# Nanobody design against a Catenovulum peptidylprolyl isomerase

The target is a peptidylprolyl isomerase from an unclassified Catenovulum, possibly a single domain of it.

Target sequence: MVLYAGAKKSTKPQYATVQHILSRNPDRIAEAQKQLEKGAKFEMLARKYSNCPSAKKGGDLGEFKRGVMVKPFENAVFNGKIGEIVGPIKTKFGYHLIKINFLR

Starting nanobody, numbered sequentially rather than by an antibody scheme: QVQLVESGGGLVQAGGSLRLSCTASGRTGSIDAMAWFRQAPGKERDRVSAIESDDGATWYHDSVKGRFTISRDNAKNTVYLQMNSLKPEDTAVYYCAALRLNDSTFKFEPAYWGQGTQVTVSS

Structure prediction before any mutation:
């Protein structure tokens, strides 16, 4: 009867908010990554290099729950840390750089 | 238009097993994944497991990982959920869903739902 619930609850995050840069061309992703290392802002690079419609919003994909994204993307986000930029991550859409803004 | 028909629900004792089936018909070419959701009384409908149509990649909610297995038979347009080591907290209406991938947000979104099948696990 002690199925409650809070007794064994993990702080494992179930929701994430991210930005990303997507391109099918790995050279464009490598160039964006190089510019990040030089201190360029992620949002500016998303507008410049990303082929996703989210580029016009600085790469913002909004909030999503575990289980909603393609598996390589989800794994990269939920195994990462707030503030981290992970990638390149390959999915069936191309190559992603992902900035993890929030995990809850 | 896609139609989903579930079967395999029922009453089972804790520790037991059930196998759910979901057969898809109609214009299934636009479907990017198949999923099982469940809804217990007073709770929101939660995603339990999914299988992607193109490469068969699977996902499991942590509460069922190691106990449930999703699989598919492409010749029959059927997905299965093998549920082992069932617990009373698995009691819910289980729904099959066909998902489309939104290529602007990269989210798998439910586009079609089955009618649901009741699974009741007694102690």
């Amino acid at each position: 009867m002690v199925l409650y619930a809070g007794a064994k609850k993990s702080t494992k995050p179930q929701y994430a908010t991210v930005q990303h840069i997507l391109s099918r061309n790995p050279d464009r992703i490598a160039e964006a990554q190089k510019q990040l290392e030089k201190g360029a802002k992620f949002e500016m690079l998303a507008r410049k290099y990303s082929n996703c419609p989210s580029a016009k919003k600085g790469g913002d994909l909004g909030e999503f729950k575990r289980g909603v994204m393609v598996k390589p993307f989800e794994n990269a986000v939920f195994n990462g840390k707030i503030g981290e930029i992970v990638g390149p991550i390959k999915t069936k859409f191309g190559y992603h750089l992902i900035k993890i803004n929030f995990l809850r | 238009q896609v139609q989903l028909v579930e079967s395999g629900g029922g009453l089972v004792q804790a520790g037991g097993s059930l196998r759910l089936s979901c057969t898809a018909s109609g214009r299934t070419g636009s479907i990017d994944a198949m999923a099982w959701f469940r809804q217990a009384p007073g709770k929101e409908r939660d995603r339990v497991s999914a299988i992607e149509s193109d490469d068969g990649a699977t996902w499991y909610h942590d509460s069922v990982k190691g106990r449930f297995t999703i699989s598919r038979d492409n010749a029959k347009n059927t997905v299965y959920l093998q549920m082992n080591s069932l617990k009373p907290e698995d009691t819910a209406v289980y729904y099959c869903a066909a998902l489309r991938l939104n290529d602007s947000t990269f989210k798998f979104e439910p586009a079609y739902w089955g009618q649901g099948t009741q699974v009741t696990v007694s102690s």

Every structure and outcome here reflects a computed prediction of the interface, not a measurement at the bench.

## 1. D103F+K107R

D103F+K107R is predicted to improve binding. In CDR3, D103 only grazes target P53 and F93, whereas F103 rests against F93. R107 keeps lysine's hydrogen bond to the target's E63 backbone and adds one to L61, though it no longer lies against F64. Either the nonpolar ring or arginine's additional donors could explain the gain. Both replacements are carried forward.

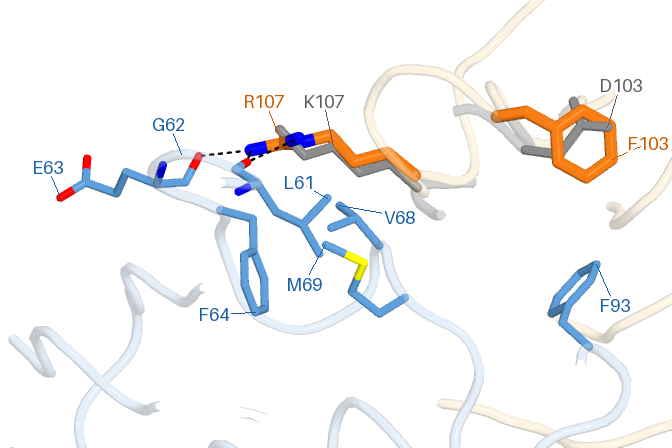
D103F+K107R, with old side chains in gray, new ones in orange and target residues, including L61, E63 and F93, in blue. Each close-up shows one of several predicted models, with close polar atoms joined by dashes; only those that persist from model to model count as bonds in the text.

## 2. F103L+F106Y

The calculation disfavors F103L+F106Y. Binder L103 still meets target F93. CDR3 residue F106 occupies a pocket formed by target H20, L61, M69, F73, F93 and H96, while Y106 keeps only H20 and F93 and picks up L22 and C52. The added hydroxyl may suit this largely nonpolar pocket poorly.

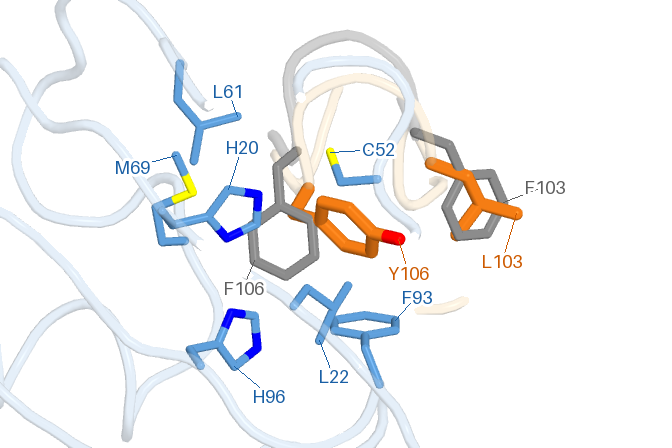
F103L+F106Y beside target H20, L22, C52 and F93.

## 3. T58F+L101A

With T58F+L101A, the nanobody is expected to be a much weaker binder. Beforehand, T58 in CDR2 forms a backbone hydrogen bond with target K71, and L101 in CDR3 leans on target F93. The candidate cannot be placed reliably, so added bulk at 58 and lost packing at 101 are only possible causes.

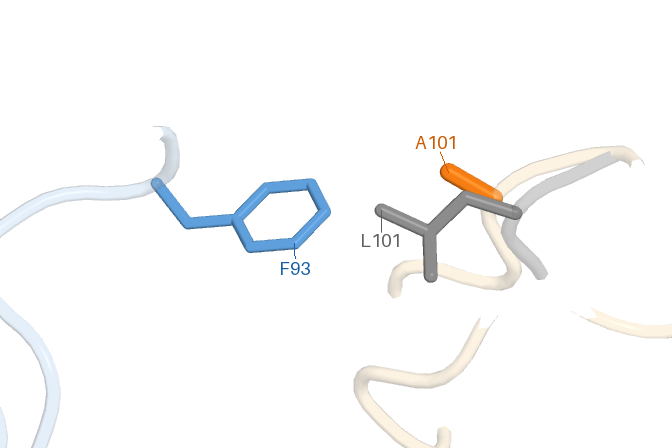
L101A next to target F93.

## 4. W59T+R107M

W59T+R107M is predicted to impair binding severely. In CDR2, W59 lies against target R66 and G67 and hydrogen-bonds to E74, while binder R107 holds the target backbone. No dependable pose emerges, but threonine lacks the broad indole surface and methionine cannot donate arginine's hydrogen bonds.

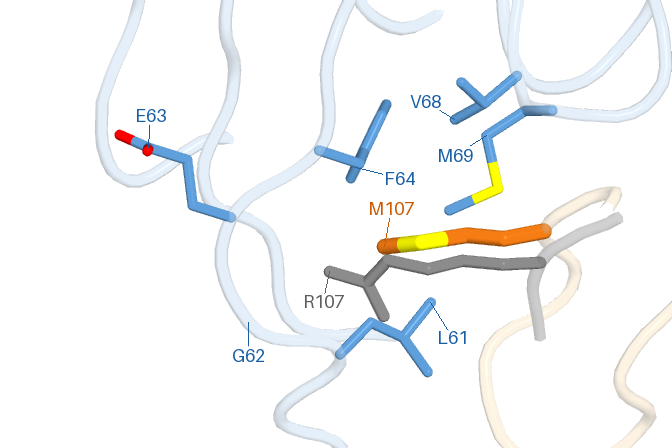
R107M near target L61, E63, V68 and M69.

## 5. L101Y+S104Y

L101Y+S104Y leaves predicted binding about the same and is not kept. Binder Y101 meets target F93 as leucine does, and Y104 covers target P53, which serine only brushes. Elsewhere, binder E52 loses its hydrogen bond to target K71, and binder F108 its packing against target V68. Gains and losses may cancel.

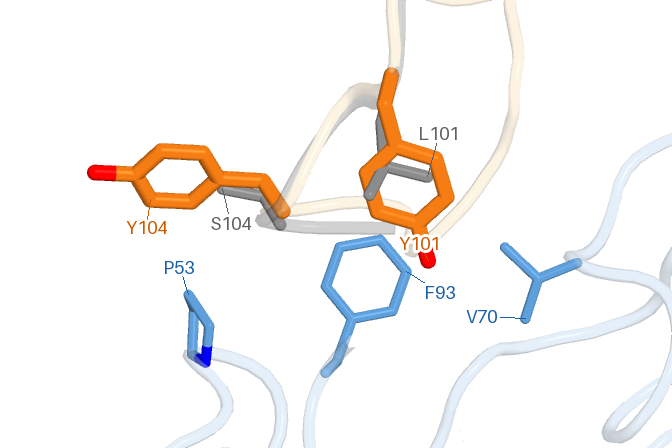
L101Y+S104Y with target P53, V70 and F93.

## 6. S104W+R107S

The calculation is about neutral on S104W+R107S, so the best design so far stands. Binder W104 and F103 both settle against target P53. S107 stays against target V68 and M69 but lacks arginine's hydrogen bonds. Aromatic packing on the proline may offset that loss, and arginine appears not to be indispensable.

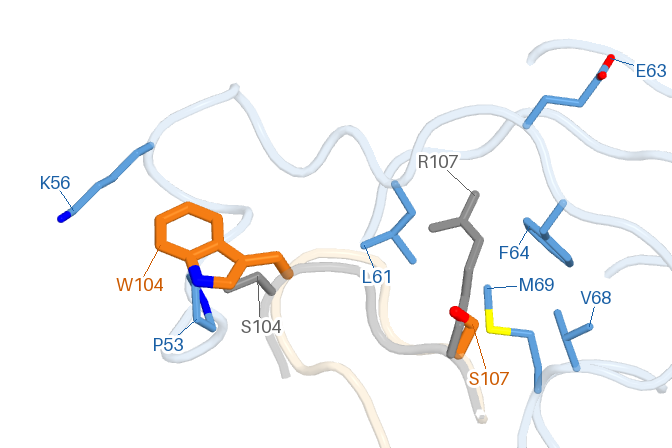
S104W+R107S with target P53, L61, E63 and V68.

## 7. L101P+R107L

L101P+R107L is strongly disfavored by the calculation. The original residues touch target F93 and bond to the target's L61 and E63 backbone, respectively, and the new contacts are uncertain. Proline may distort CDR3, and a leucine side chain offers no hydrogen bonds.

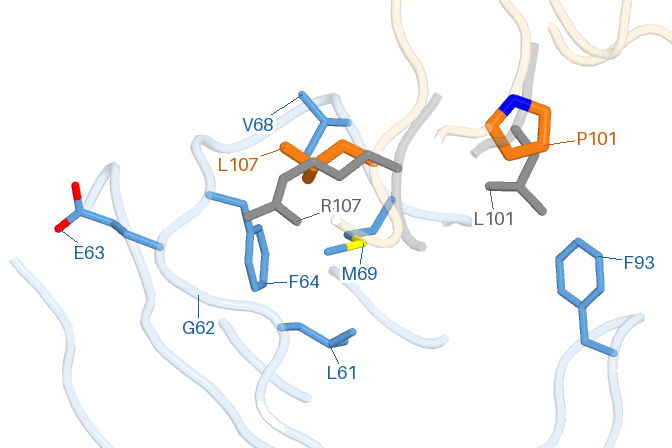
L101P+R107L laid onto the earlier design's pose, near target L61, E63 and F93.

## 8. L101R+R107K

A much weaker binder is expected from L101R+R107K, which has no trustworthy pose. Lysine at 107 is accommodated in the starting design, so suspicion falls more on R101, which puts a charge where leucine meets the ring of target F93.

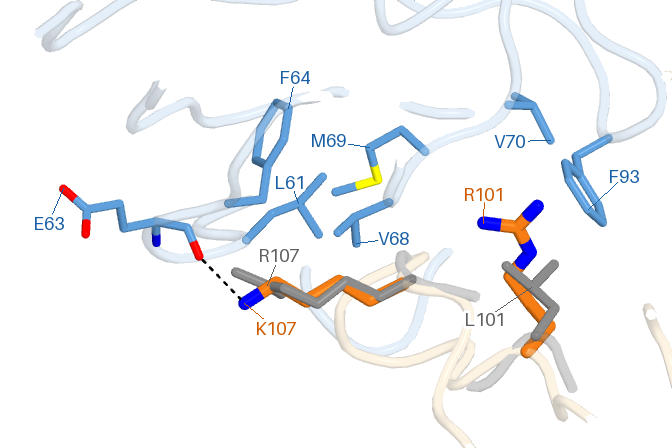
L101R+R107K beside target E63, V70 and F93.

## 9. E52Q+T105I+F108L

E52Q+T105I+F108L is predicted to impair binding. In CDR3, I105 remains as peripheral as threonine, and L108 preserves phenylalanine's contacts with target V68, M69 and V70. In CDR2, neutral Q52 loses glutamate's salt bridge to target K92 and its hydrogen bond to the K71 backbone. Binder D32 takes up K92, but framework D62 loses its salt bridge to target K12. These polar losses may contribute.

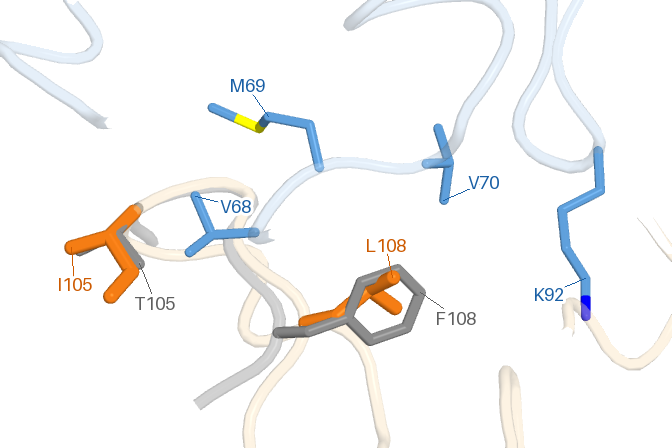
T105I+F108L with target V68, M69, V70 and K92.

## 10. W59I+R107W

The calculation heavily disfavors W59I+R107W. As in candidate 4, the tryptophan beside target R66 and G67 is removed along with the backbone-binding arginine, and no reliable placement results. Either loss could matter, as could the bulk of binder W107.

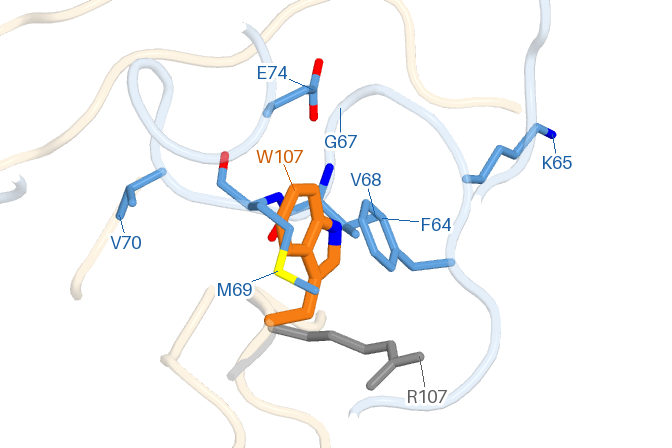
R107W laid onto the earlier design's pose, near target F64, V68 and M69.

## 11. D54I+F106L

D54I+F106L is expected to give a weaker binder. D54 in CDR2 forms a salt bridge with target K92, whereas I54 makes no lasting contact. Binder L106 retains target H20, L61 and F93 but loses M69, F73 and H96, suggesting that leucine underfills the pocket.

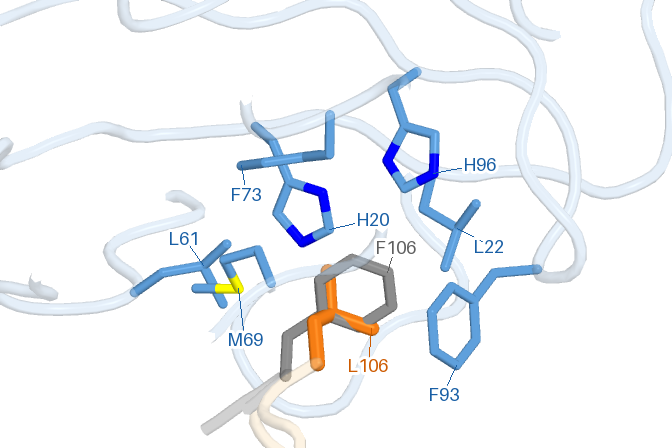
F106L among target H20, L61, M69, F73, F93 and H96.

## 12. F103M+R107L

F103M+R107L is predicted to impair binding greatly. It removes the ring facing target F93 and the donors facing target L61 and E63, both introduced in candidate 1. Without a credible pose, the new contacts cannot explain the drop.

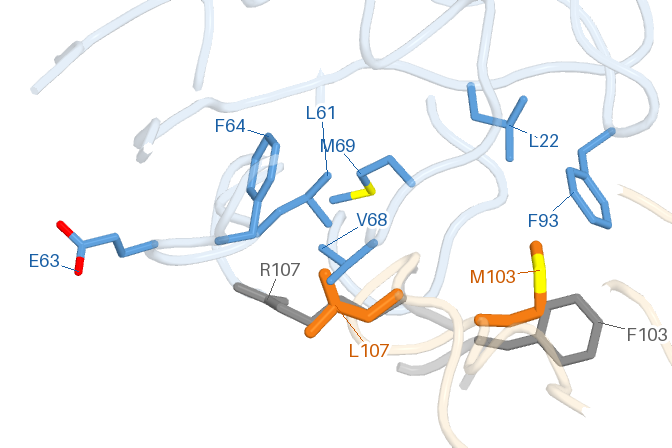
F103M+R107L near target L22, L61, E63 and F93.

## 13. D55S+F106M

D55S+F106M is favored by the calculation and becomes the best design so far. Neither residue at CDR2 position 55 steadily touches the target. M106 keeps all of phenylalanine's pocket contacts except target F73, and binder F103 gains target L22 and C52. The salt bridge to target K92 passes from binder D54 to D32. Flexible, unbranched methionine may fit the pocket better than leucine or tyrosine, though removing the charge at 55 could also help.

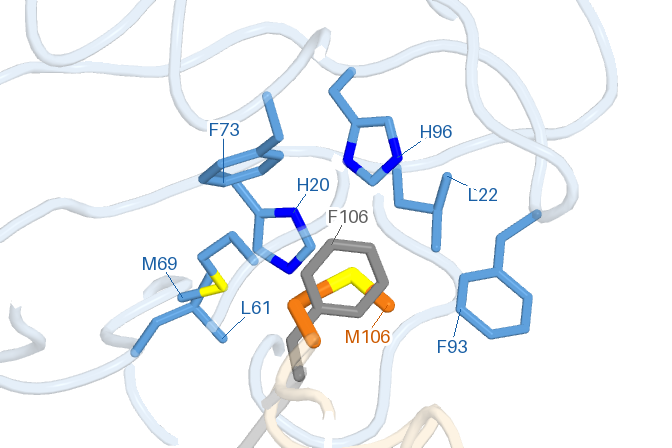
F106M among target H20, L61, M69, F93 and H96.

## 14. F103M+T105N

F103M+T105N is expected to make a far weaker binder. Binder F103 spans target L22, C52, P53 and F93, while M103 reaches only F93, and binder S104 also slips off P53. Like threonine, N105 hardly meets target L61 and M69, so the missing ring is the likelier cause.

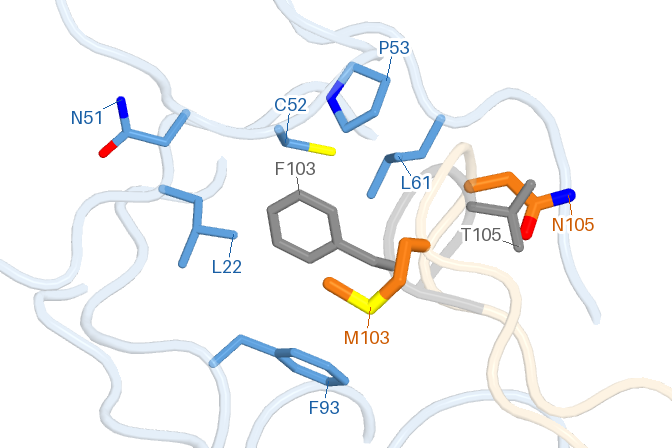
F103M+T105N beside target L22, C52, P53 and F93.

## 15. G29S+L101I+F108M

G29S+L101I+F108M is predicted to improve binding, and all three replacements are kept. CDR1 position 29 has no stable contact before or after. I101 keeps target V70 and F93 but leaves K92, and M108 preserves the main-chain hydrogen bond with target V68 and the packing against M69 and V70. Binder R107 regains contact with V68. A subtly better fit is possible, but these small shifts do not clearly explain the gain.

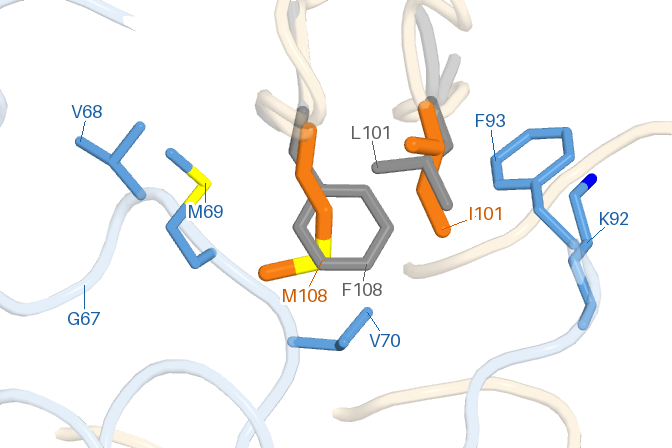
L101I+F108M with target V68, M69, V70 and F93.

## 16. R107K+M108F

R107K+M108F, which restores two starting residues, is disfavored by the calculation. Binder F108 makes the same contacts as methionine. K107 bonds to the target's E63 backbone but not to L61, which is consistent with arginine's forked tip helping to bridge both, although neither replacement is tested alone.

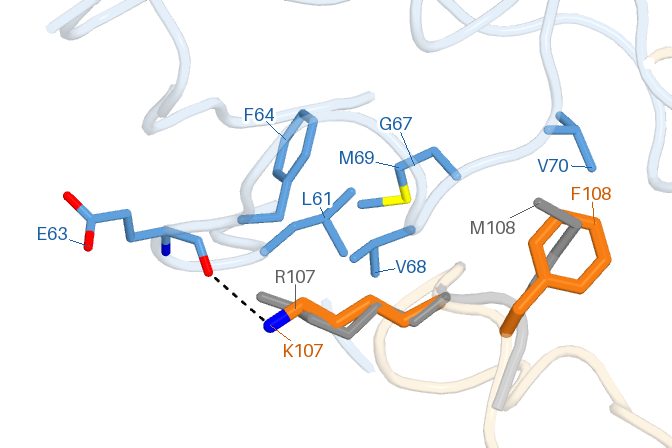
R107K+M108F near target L61, E63, V68 and M69.

## 17. I101E+T105F

I101E+T105F is predicted to impair binding sharply, and its pose is unresolved. Glutamate brings a charge to where binder I101 meets nonpolar target V70 and F93. Phenylalanine may crowd the spot where binder T105 skims target L61 and M69.

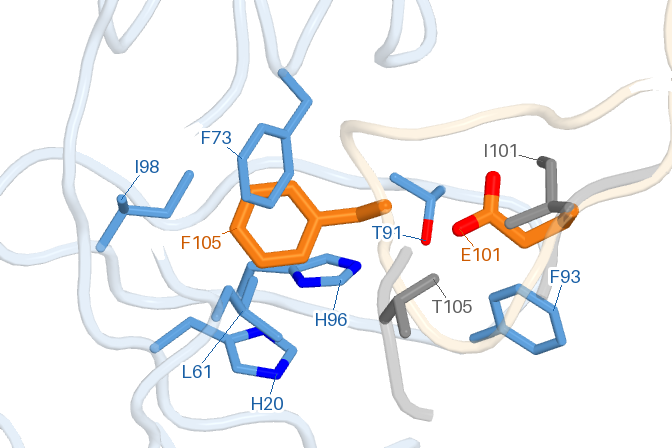
I101E+T105F laid onto the earlier design's pose, near target H20, L61, F93 and H96.

## Final design and target preferences

The best design overall is candidate 15, which carries G29S+D55S+L101I+D103F+F106M+K107R+F108M. It is expected to be a much stronger binder than the starting nanobody, and its interface is predicted with confidence.

Final sequence: QVQLVESGGGLVQAGGSLRLSCTASGRTSSIDAMAWFRQAPGKERDRVSAIESDSGATWYHDSVKGRFTISRDNAKNTVYLQMNSLKPEDTAVYYCAALRINFSTMRMEPAYWGQGTQVTVSS

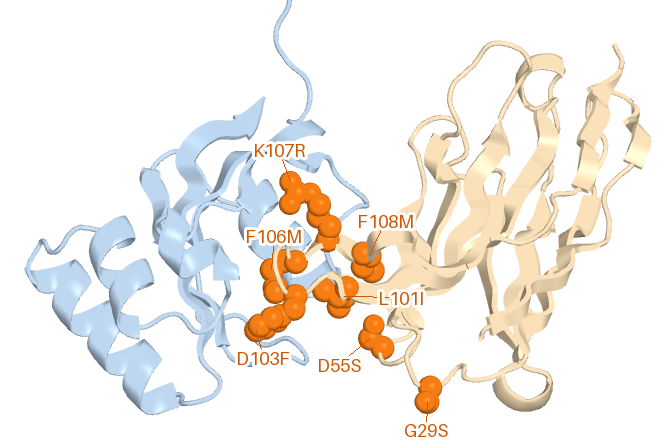
The final complex, with the target in pale blue, the binder in pale orange and side chains that differ from the start as orange spheres.

The predictions favor a largely nonpolar CDR3, although replacements always come in groups, so single-position preferences are inferences. They point to phenylalanine at 103 against target L22, C52, P53 and F93, and methionine at 106 in the pocket around target H20, L61 and M69. Position 101 suits a sizeable uncharged residue such as isoleucine. Methionine suits 108, covering target M69 and V70 while its backbone pairs with V68. Arginine at 107 adds hydrogen bonds to the target's L61 and E63 backbone.

Around this core, the favored designs keep binder W59 against target R66 and G67, binder E52 and T58 bonded to target K71, and an acidic partner for target K92. Binder position 104 tolerates aromatic rings without clear benefit.

The calculations argue against candidates with alanine, proline or a charge at 101, leucine or methionine at 103, or tyrosine or leucine at 106. They also disfavor those that put a hydrophobic residue at 107 or replace W59.